Designing a minibinder against a 14-3-3 protein

The surface this binder covers is a stretch of helices on a bilaterian 14-3-3 domain-containing protein, where nonpolar side chains lie among lysines, arginines and glutamates. The binder has 65 residues and meets it with two helices. Nothing here was measured: structures and binding effects alike are computational predictions.

Target sequence: MDKNELVQKAKLAEQAERYDDMAACMKSVTEQGAELSNEERNLLSVAYKNVVGARRSSWRVVSSIEQKTEGAEKKQQMAREYREKIETELRDICNDVLAFKDMLYSAQDQAPSVEAL

Starting binder: SEEEDEETEEELQDLYYLLKELAEANKDNEEKMEEIIDWIEIFADLIEFAEEKMEMEKEKEEKNQ

A model of the two together, with the target as the first chain:
């Protein structure tokens, strides 16, 4: 998919508060290998800030339900499995973010200088 | 596993400190500083999650003993 199309979709997703879609678009942009513009970097950071926050919030809710259902074996098992699903999503997000830092650090820190003029 | 979680948290903490150094190096660039702050917040949230998960798992083990 064209990078400009992905960026436009990410902007629409942001306006619609669909941050999972926003993050998927911007992750795809990073995977095309080109250096990110300032706009693209902002869209990426905004998307991932929101998806992390949402998973943390969901994790706390489901963990609380799991603790409150001790003694109800099937309910507690369902809550545990759902918590583990959220944890897997957070681990995948964490791996995405760790991969992005290498790209962000390298591109921005190594664009040294107007001084080379 | 507990070892994988500890390794992941160490990476997150290393990057958190790297981002703080990057913020200092770019404190005169307001636009770049805003981006770096977003990433600092992202890594802080992930570190806090890792610590919350380990605390919950520790409490579960103590309860089963």
């Amino acid at each position: 998919m064209d990078k400009n199309e992905l960026v436009q979709k990410a902007k629409l997703a942001e306006q619609a508060e669909r941050y999972d879609d926003m993050a998927a678009c911007m992750k795809s942009v990073t995977e095309q290998g080109a250096e990110l513009s300032n706009e693209e970097r902002n869209l990426l950071s905004v998307a991932y800030k929101n998806v992390v926050g949402a998973r943390r919030s969901s994790w706390r809710v489901v963990s609380s339900i799991e603790q409150k259902t001790e003694g109800a074996e099937k309910k507690q098992q369902m809550a545990r499995e759902y918590r583990e699903k959220i944890e897997t999503e957070l681990r995948d997000i964490c791996n995405d973010v760790l991969a992005f830092k290498d790209m962000l650090y390298s591109a921005q820190d190594q664009a040294p200088s107007v001084e080379a003029l | 596993s507990e070892e994988e979680d500890e390794e992941t948290e160490e990476e997150l903490q290393d990057l958190y400190y790297l981002l703080k150094e990057l913020a200092e190096a770019n404190k005169d660039n307001e636009e770049k500083m805003e981006e770096i702050i977003d990433w600092i917040e992202i890594f802080a949230d992930l570190i806090e999650f890792a610590e919350e998960k380990m605390e919950m798992e520790k409490e579960k083990e103590e309860k089963n003993q």

Each step makes several changes to the binder and is compared with the parent sequence, the best design so far.

Step 1. What do D5E, I42L and L46I do? Prediction: Binding is reduced. Binder Glu5 gains a salt bridge to target Arg91, and Ile46 keeps the leucine's contacts. Binder Leu42 trades target Ser45 for Val52, and binder Asp38 loses its hydrogen bond to that serine. Altered branching at position 42 may spoil the fit.

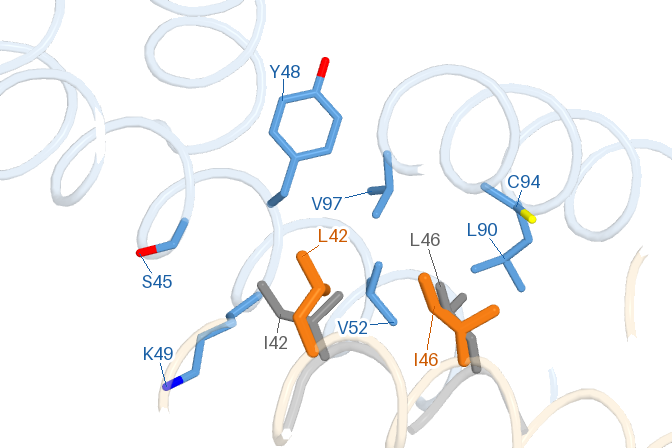
I42L and L46I near target Ser45, Tyr48, Val52 and Val97, with old side chains gray, new ones orange and target residues blue. The close-ups each come from a single predicted structure, whose polar contacts are dashed; a bond that most other predictions lack is treated as absent in the text.

Step 2. How does the binder fare with L22P and D45E? Prediction: The pair greatly destabilizes the complex, leaving no reliable binding arrangement. Binder Asp45 had a salt bridge and backbone hydrogen bond with target Arg56. Binder Leu22 had no lasting contact, but proline could disrupt the first helix.

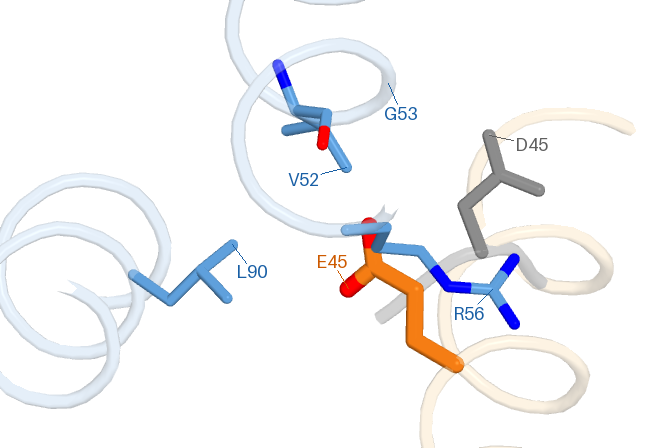
D45E, overlaid on the parent's pose, near target Val52 and Arg56.

Step 3. What follows from E11N and W39H? Prediction: Affinity falls sharply, and the binder cannot be placed with confidence. Binder Glu11 had touched target Leu98, while Trp39 lay against target Leu44, Ser45, Val97, Phe100 and Leu104. The smaller, more polar histidine probably suits that oily patch poorly.

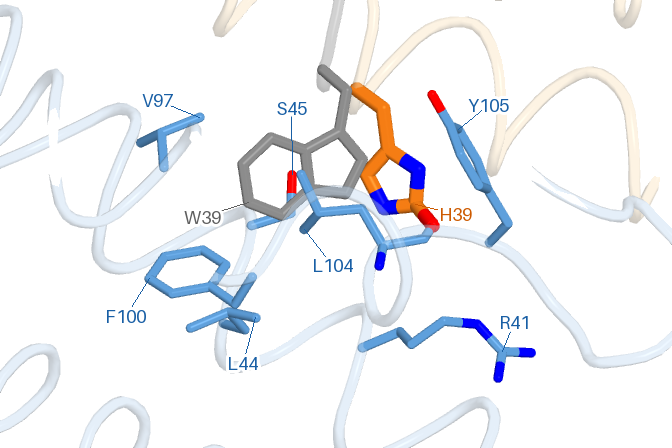
W39H near target Leu44, Val97, Phe100 and Leu104.

Step 4. What is the effect of D38E and K53E? Prediction: They are expected to reduce affinity. Binder Glu38 keeps the hydrogen bond to target Ser45 but loses the salt bridge to Lys49. Binder Glu53 pairs with target Arg91, yet leaves Trp59 and faces the like charge of Glu87, which may offset the gain.

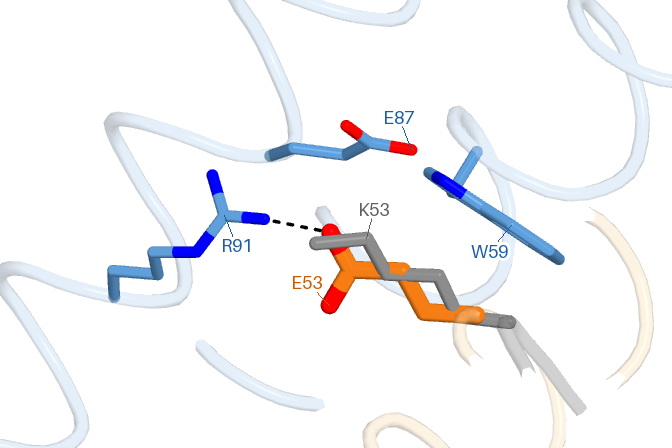
K53E near target Trp59, Glu87 and Arg91.

Step 5. What happens with E11R and E48R? Prediction: Binding is essentially unchanged. Binder Arg11 still touches target Leu98. Position 48 gives up its salt bridge to target Arg56 and puts positive charge near Arg56 and Arg60, so that bridge seems dispensable.

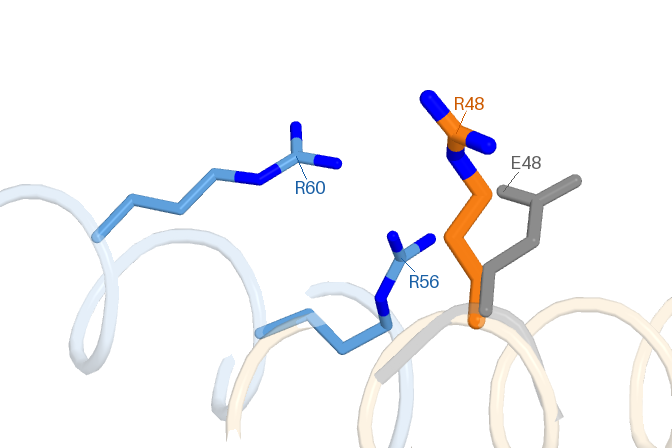
E48R near target Arg56 and Arg60.

Step 6. What about E41R, F49R and E52L? Prediction: The set is very harmful, and no dependable complex emerges. Binder Glu41 had paired with target Lys49, and Glu52 with Arg56 and Arg60. Binder Phe49 had rested against target Arg56, Trp59, Glu87 and Leu90. Lost packing and added positive charge on a basic surface could both contribute.

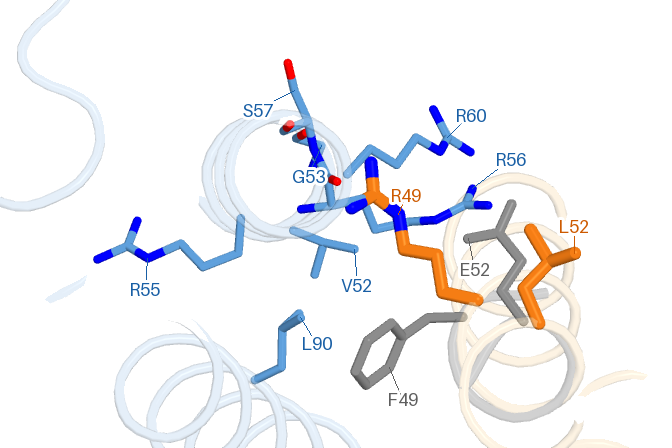
F49R and E52L, overlaid on the parent's pose, near target Arg56, Arg60 and Leu90.

Step 7. Where do E11A and K53S lead? Prediction: They are roughly harmless. Binder Ala11 still reaches target Leu98. Binder Ser53 only grazes target Trp59 and Glu87, losing the lysine's salt bridge but also its repulsion with Arg91. Neither long side chain appears essential.

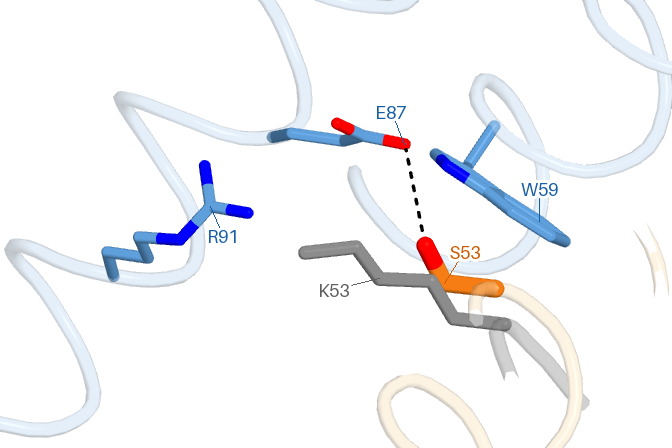
K53S near target Trp59, Glu87 and Arg91.

Step 8. What comes of D45M, K53L and M56L? Prediction: Affinity holds about steady. Binder Met45 replaces polar bonds to target Arg56 with packing against Val52, Gly53 and Arg56, perhaps an even trade. Binder Leu53 and Leu56 both lose target Trp59 but still touch Glu87 and Arg83, respectively.

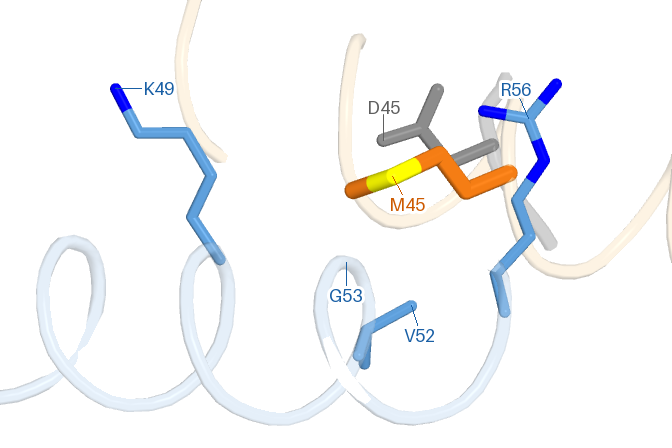
D45M near target Val52, Gly53 and Arg56.

Step 9. How do D38N and F49W affect binding? Prediction: The pair is expected to enhance affinity. Binder Asn38 loses the salt bridge to target Lys49 but keeps the hydrogen bond to Ser45. Binder Trp49 meets the same target residues as phenylalanine, and its larger ring may cover them better, though neither change is tested alone. Both enter the parent sequence.

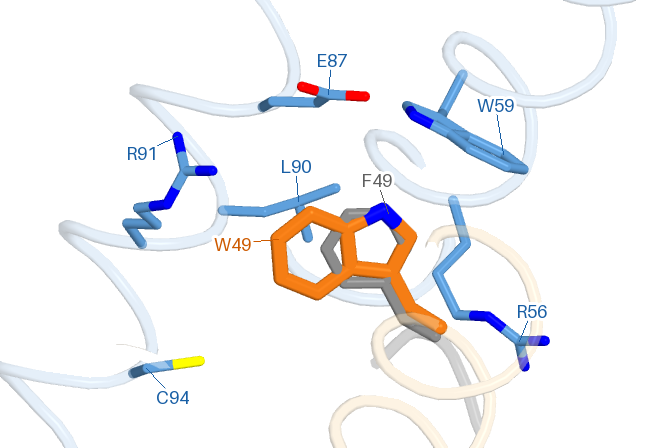
F49W near target Arg56, Trp59, Glu87 and Leu90.

Step 10. What do E11V, E41D and I42L bring? Prediction: Binding is greatly reduced. Binder Val11 keeps target Leu98 but loses a salt bridge that this parent makes to Lys101, while Asp41 stays paired with target Lys49. Binder Leu42 again leaves target Ser45 for Val52. Its recurrence casts suspicion on leucine here, without isolating it.

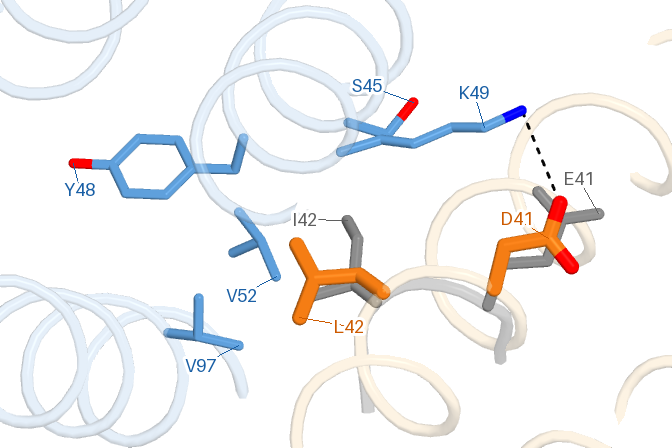
I42L and E41D near target Ser45, Tyr48, Lys49 and Val52.

Step 11. How does the complex respond to D5A, L12F and N26T? Prediction: It is strongly destabilized. Binder Ala5 loses the parent's salt bridge to target Arg91, Phe12 touches target Cys94 as well as Leu98, and position 26 stays off the interface. The ring might crowd the site, but the contacts hardly explain so large an effect.

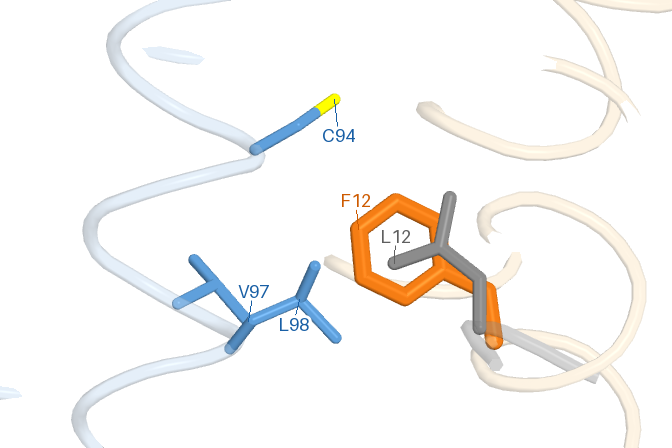
L12F near target Cys94, Val97 and Leu98.

Step 12. What results from T8R, K27R and K32L? Prediction: Affinity scarcely moves. Binder Arg8 makes a hydrogen bond to target Asn95, which threonine did not, but approaches the positive Arg91; these may cancel. Binder Leu32 removes a like charge near target Arg41, and loop residue 27 remains out of contact.

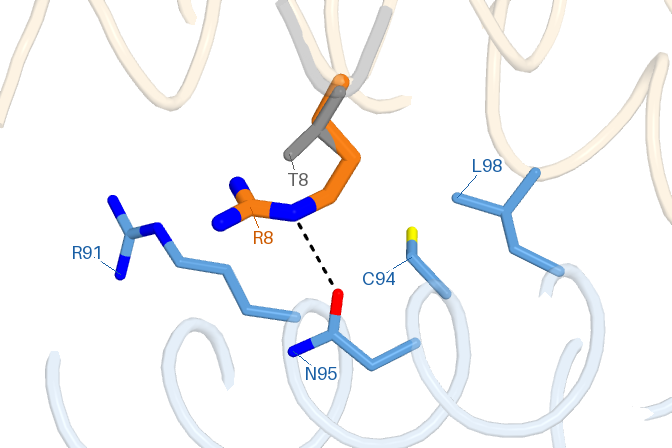
T8R near target Arg91, Cys94 and Asn95.

Step 13. What is expected of W39H with K53Q? Prediction: Affinity drops steeply. Binder His39 retains only target Leu104 from the tryptophan's patch, and binder Asn38 loses its hydrogen bond to target Ser45. Binder Gln53 keeps target Trp59 but leaves Glu87. Since position 53 tolerated serine and leucine, histidine is the likelier cause.

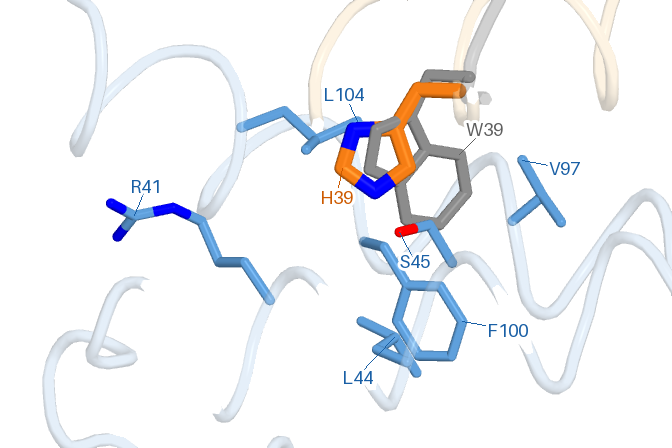
W39H near target Leu44, Val97, Phe100 and Leu104.

Step 14. How do I42A and K60E play out? Prediction: They are severely harmful, with no trustworthy placement of the binder. Binder Ile42 had nestled against target Ser45, Tyr48 and Lys49, where alanine would probably leave a gap. Binder Lys60 had paired with target Glu66, near the like charge of Arg83.

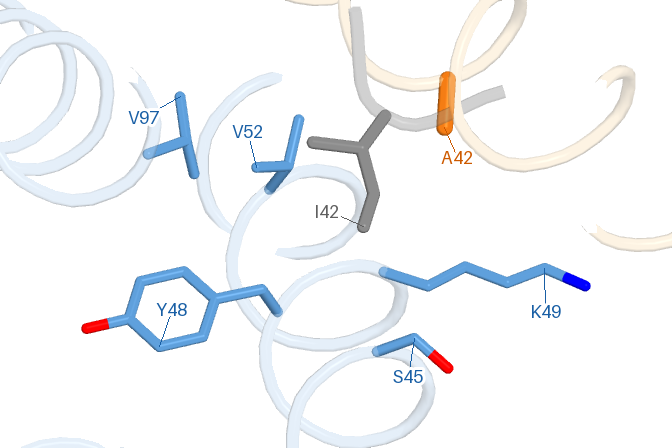
I42A, overlaid on the parent's pose, near target Ser45, Tyr48 and Lys49.

Step 15. What happens with L18M, N38D and D45W? Prediction: Affinity falls. Binder Met18 gains target Tyr105, and Asp38 restores the salt bridge to target Lys49. Binder Trp45 spreads over target Lys49 and Gly53 but loses the aspartate's bridge to Arg56, which also parts from binder Trp49 and Glu52. Methionine was tolerated despite similar losses, so tryptophan's bulk is only a possible cause.

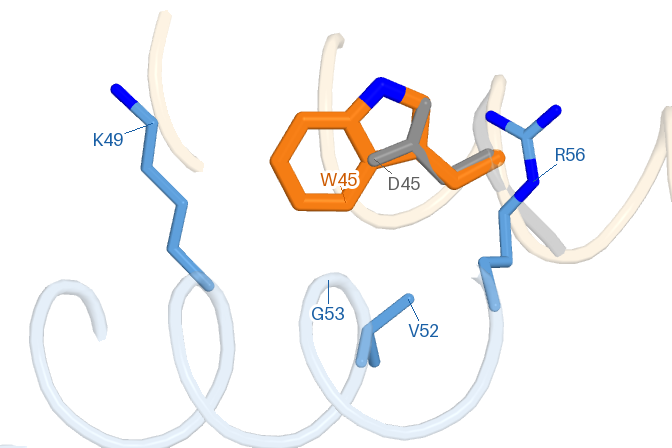
D45W near target Lys49, Val52, Gly53 and Arg56.

Step 16. What do A25K, E35I and M56L do together? Prediction: They stabilize the complex. Binder Ile35 exchanges a salt bridge to target Arg41 for packing against Arg41 and Asn42. Binder Lys25 makes no lasting contact, and Leu56 keeps target Trp59 but leaves Arg83. Binder Leu19, Leu22 and Glu31 now reach target Val114, Glu115 and Asn38, respectively, suggesting closer seating at this end. All three changes join the parent sequence.

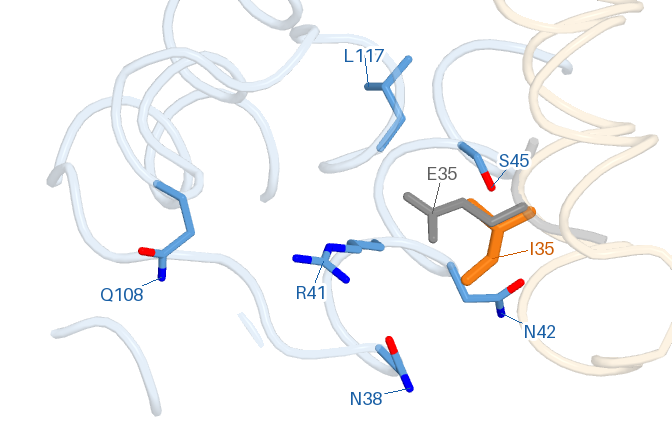
E35I near target Asn38, Arg41 and Asn42.

Step 17. What is the effect of L22M and K60E? Prediction: The pair is about neutral. Binder Met22 loses target Glu115 and only brushes Val114. Binder Glu60 loses both the bridge to target Glu66 and the repulsion with Arg83. This tolerance points to I42A as the main problem in step 14.

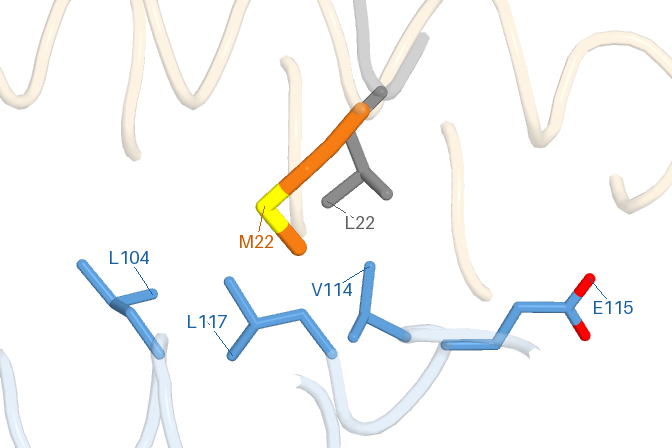
L22M near target Val114 and Glu115.

Step 18. What follows from L19I and E48K? Prediction: Binding is about the same. Binder Ile19 has a weaker touch on target Val114. Binder Lys48 still lies against target Arg56 but swaps a salt bridge for like charge, echoing the tolerance seen in step 5.

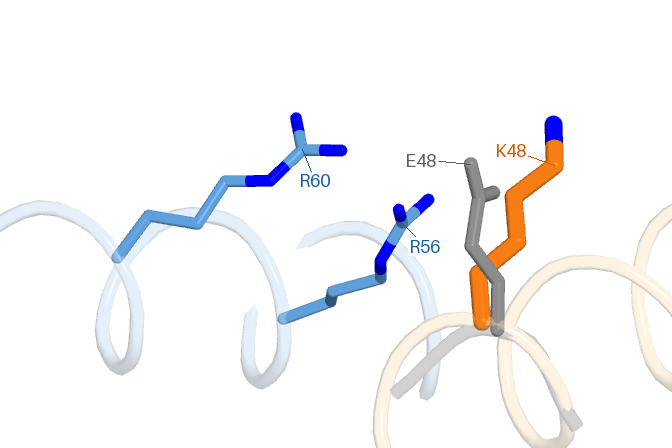
E48K near target Arg56 and Arg60.

The best design comes from step 16 and carries A25K, E35I, D38N, F49W and M56L. Its modelled interface is confident, and its predicted binding is greatly improved over the start.

Final binder: SEEEDEETEEELQDLYYLLKELAEKNKDNEEKMEIIINWIEIFADLIEWAEEKMELEKEKEEKNQ

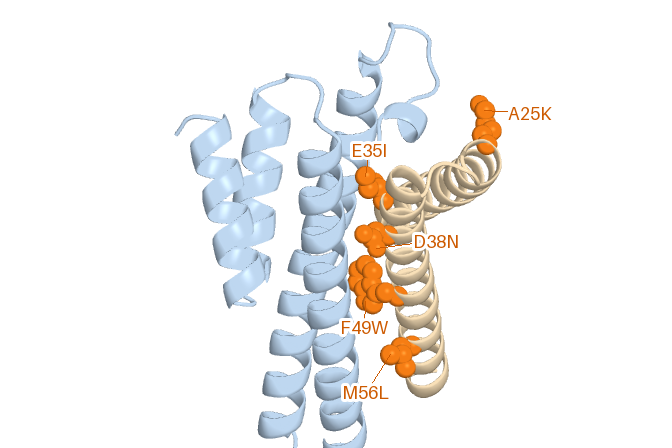
The final complex, with the target pale blue, the binder pale orange and side chains that differ from the start as orange spheres.

For this target, the predictions favor a nonpolar core on the binder's second helix. They favor tryptophan at 39 against target Leu44, Val97 and Phe100, isoleucine at 42 against target Ser45, Tyr48 and Lys49, and an aromatic ring at 49 against target Trp59 and Leu90. The preferred design also has Ile35 beside target Arg41 and Asn38 hydrogen-bonded to target Ser45, though these and Trp49 helped only as parts of sets.

Around that core, the predictions favor keeping acidic binder residues at 41 and 52, facing target Lys49, Arg56 and Arg60, while position 45 accepts aspartate or methionine. Binder positions 11, 48, 53 and 60 each tolerate some substitution. Because changes came in groups, the warnings are inferences: avoid histidine at 39, alanine or leucine at 42, proline in the first helix, and added positive charge at 41 and 49, and be wary of large rings at 12 and 45.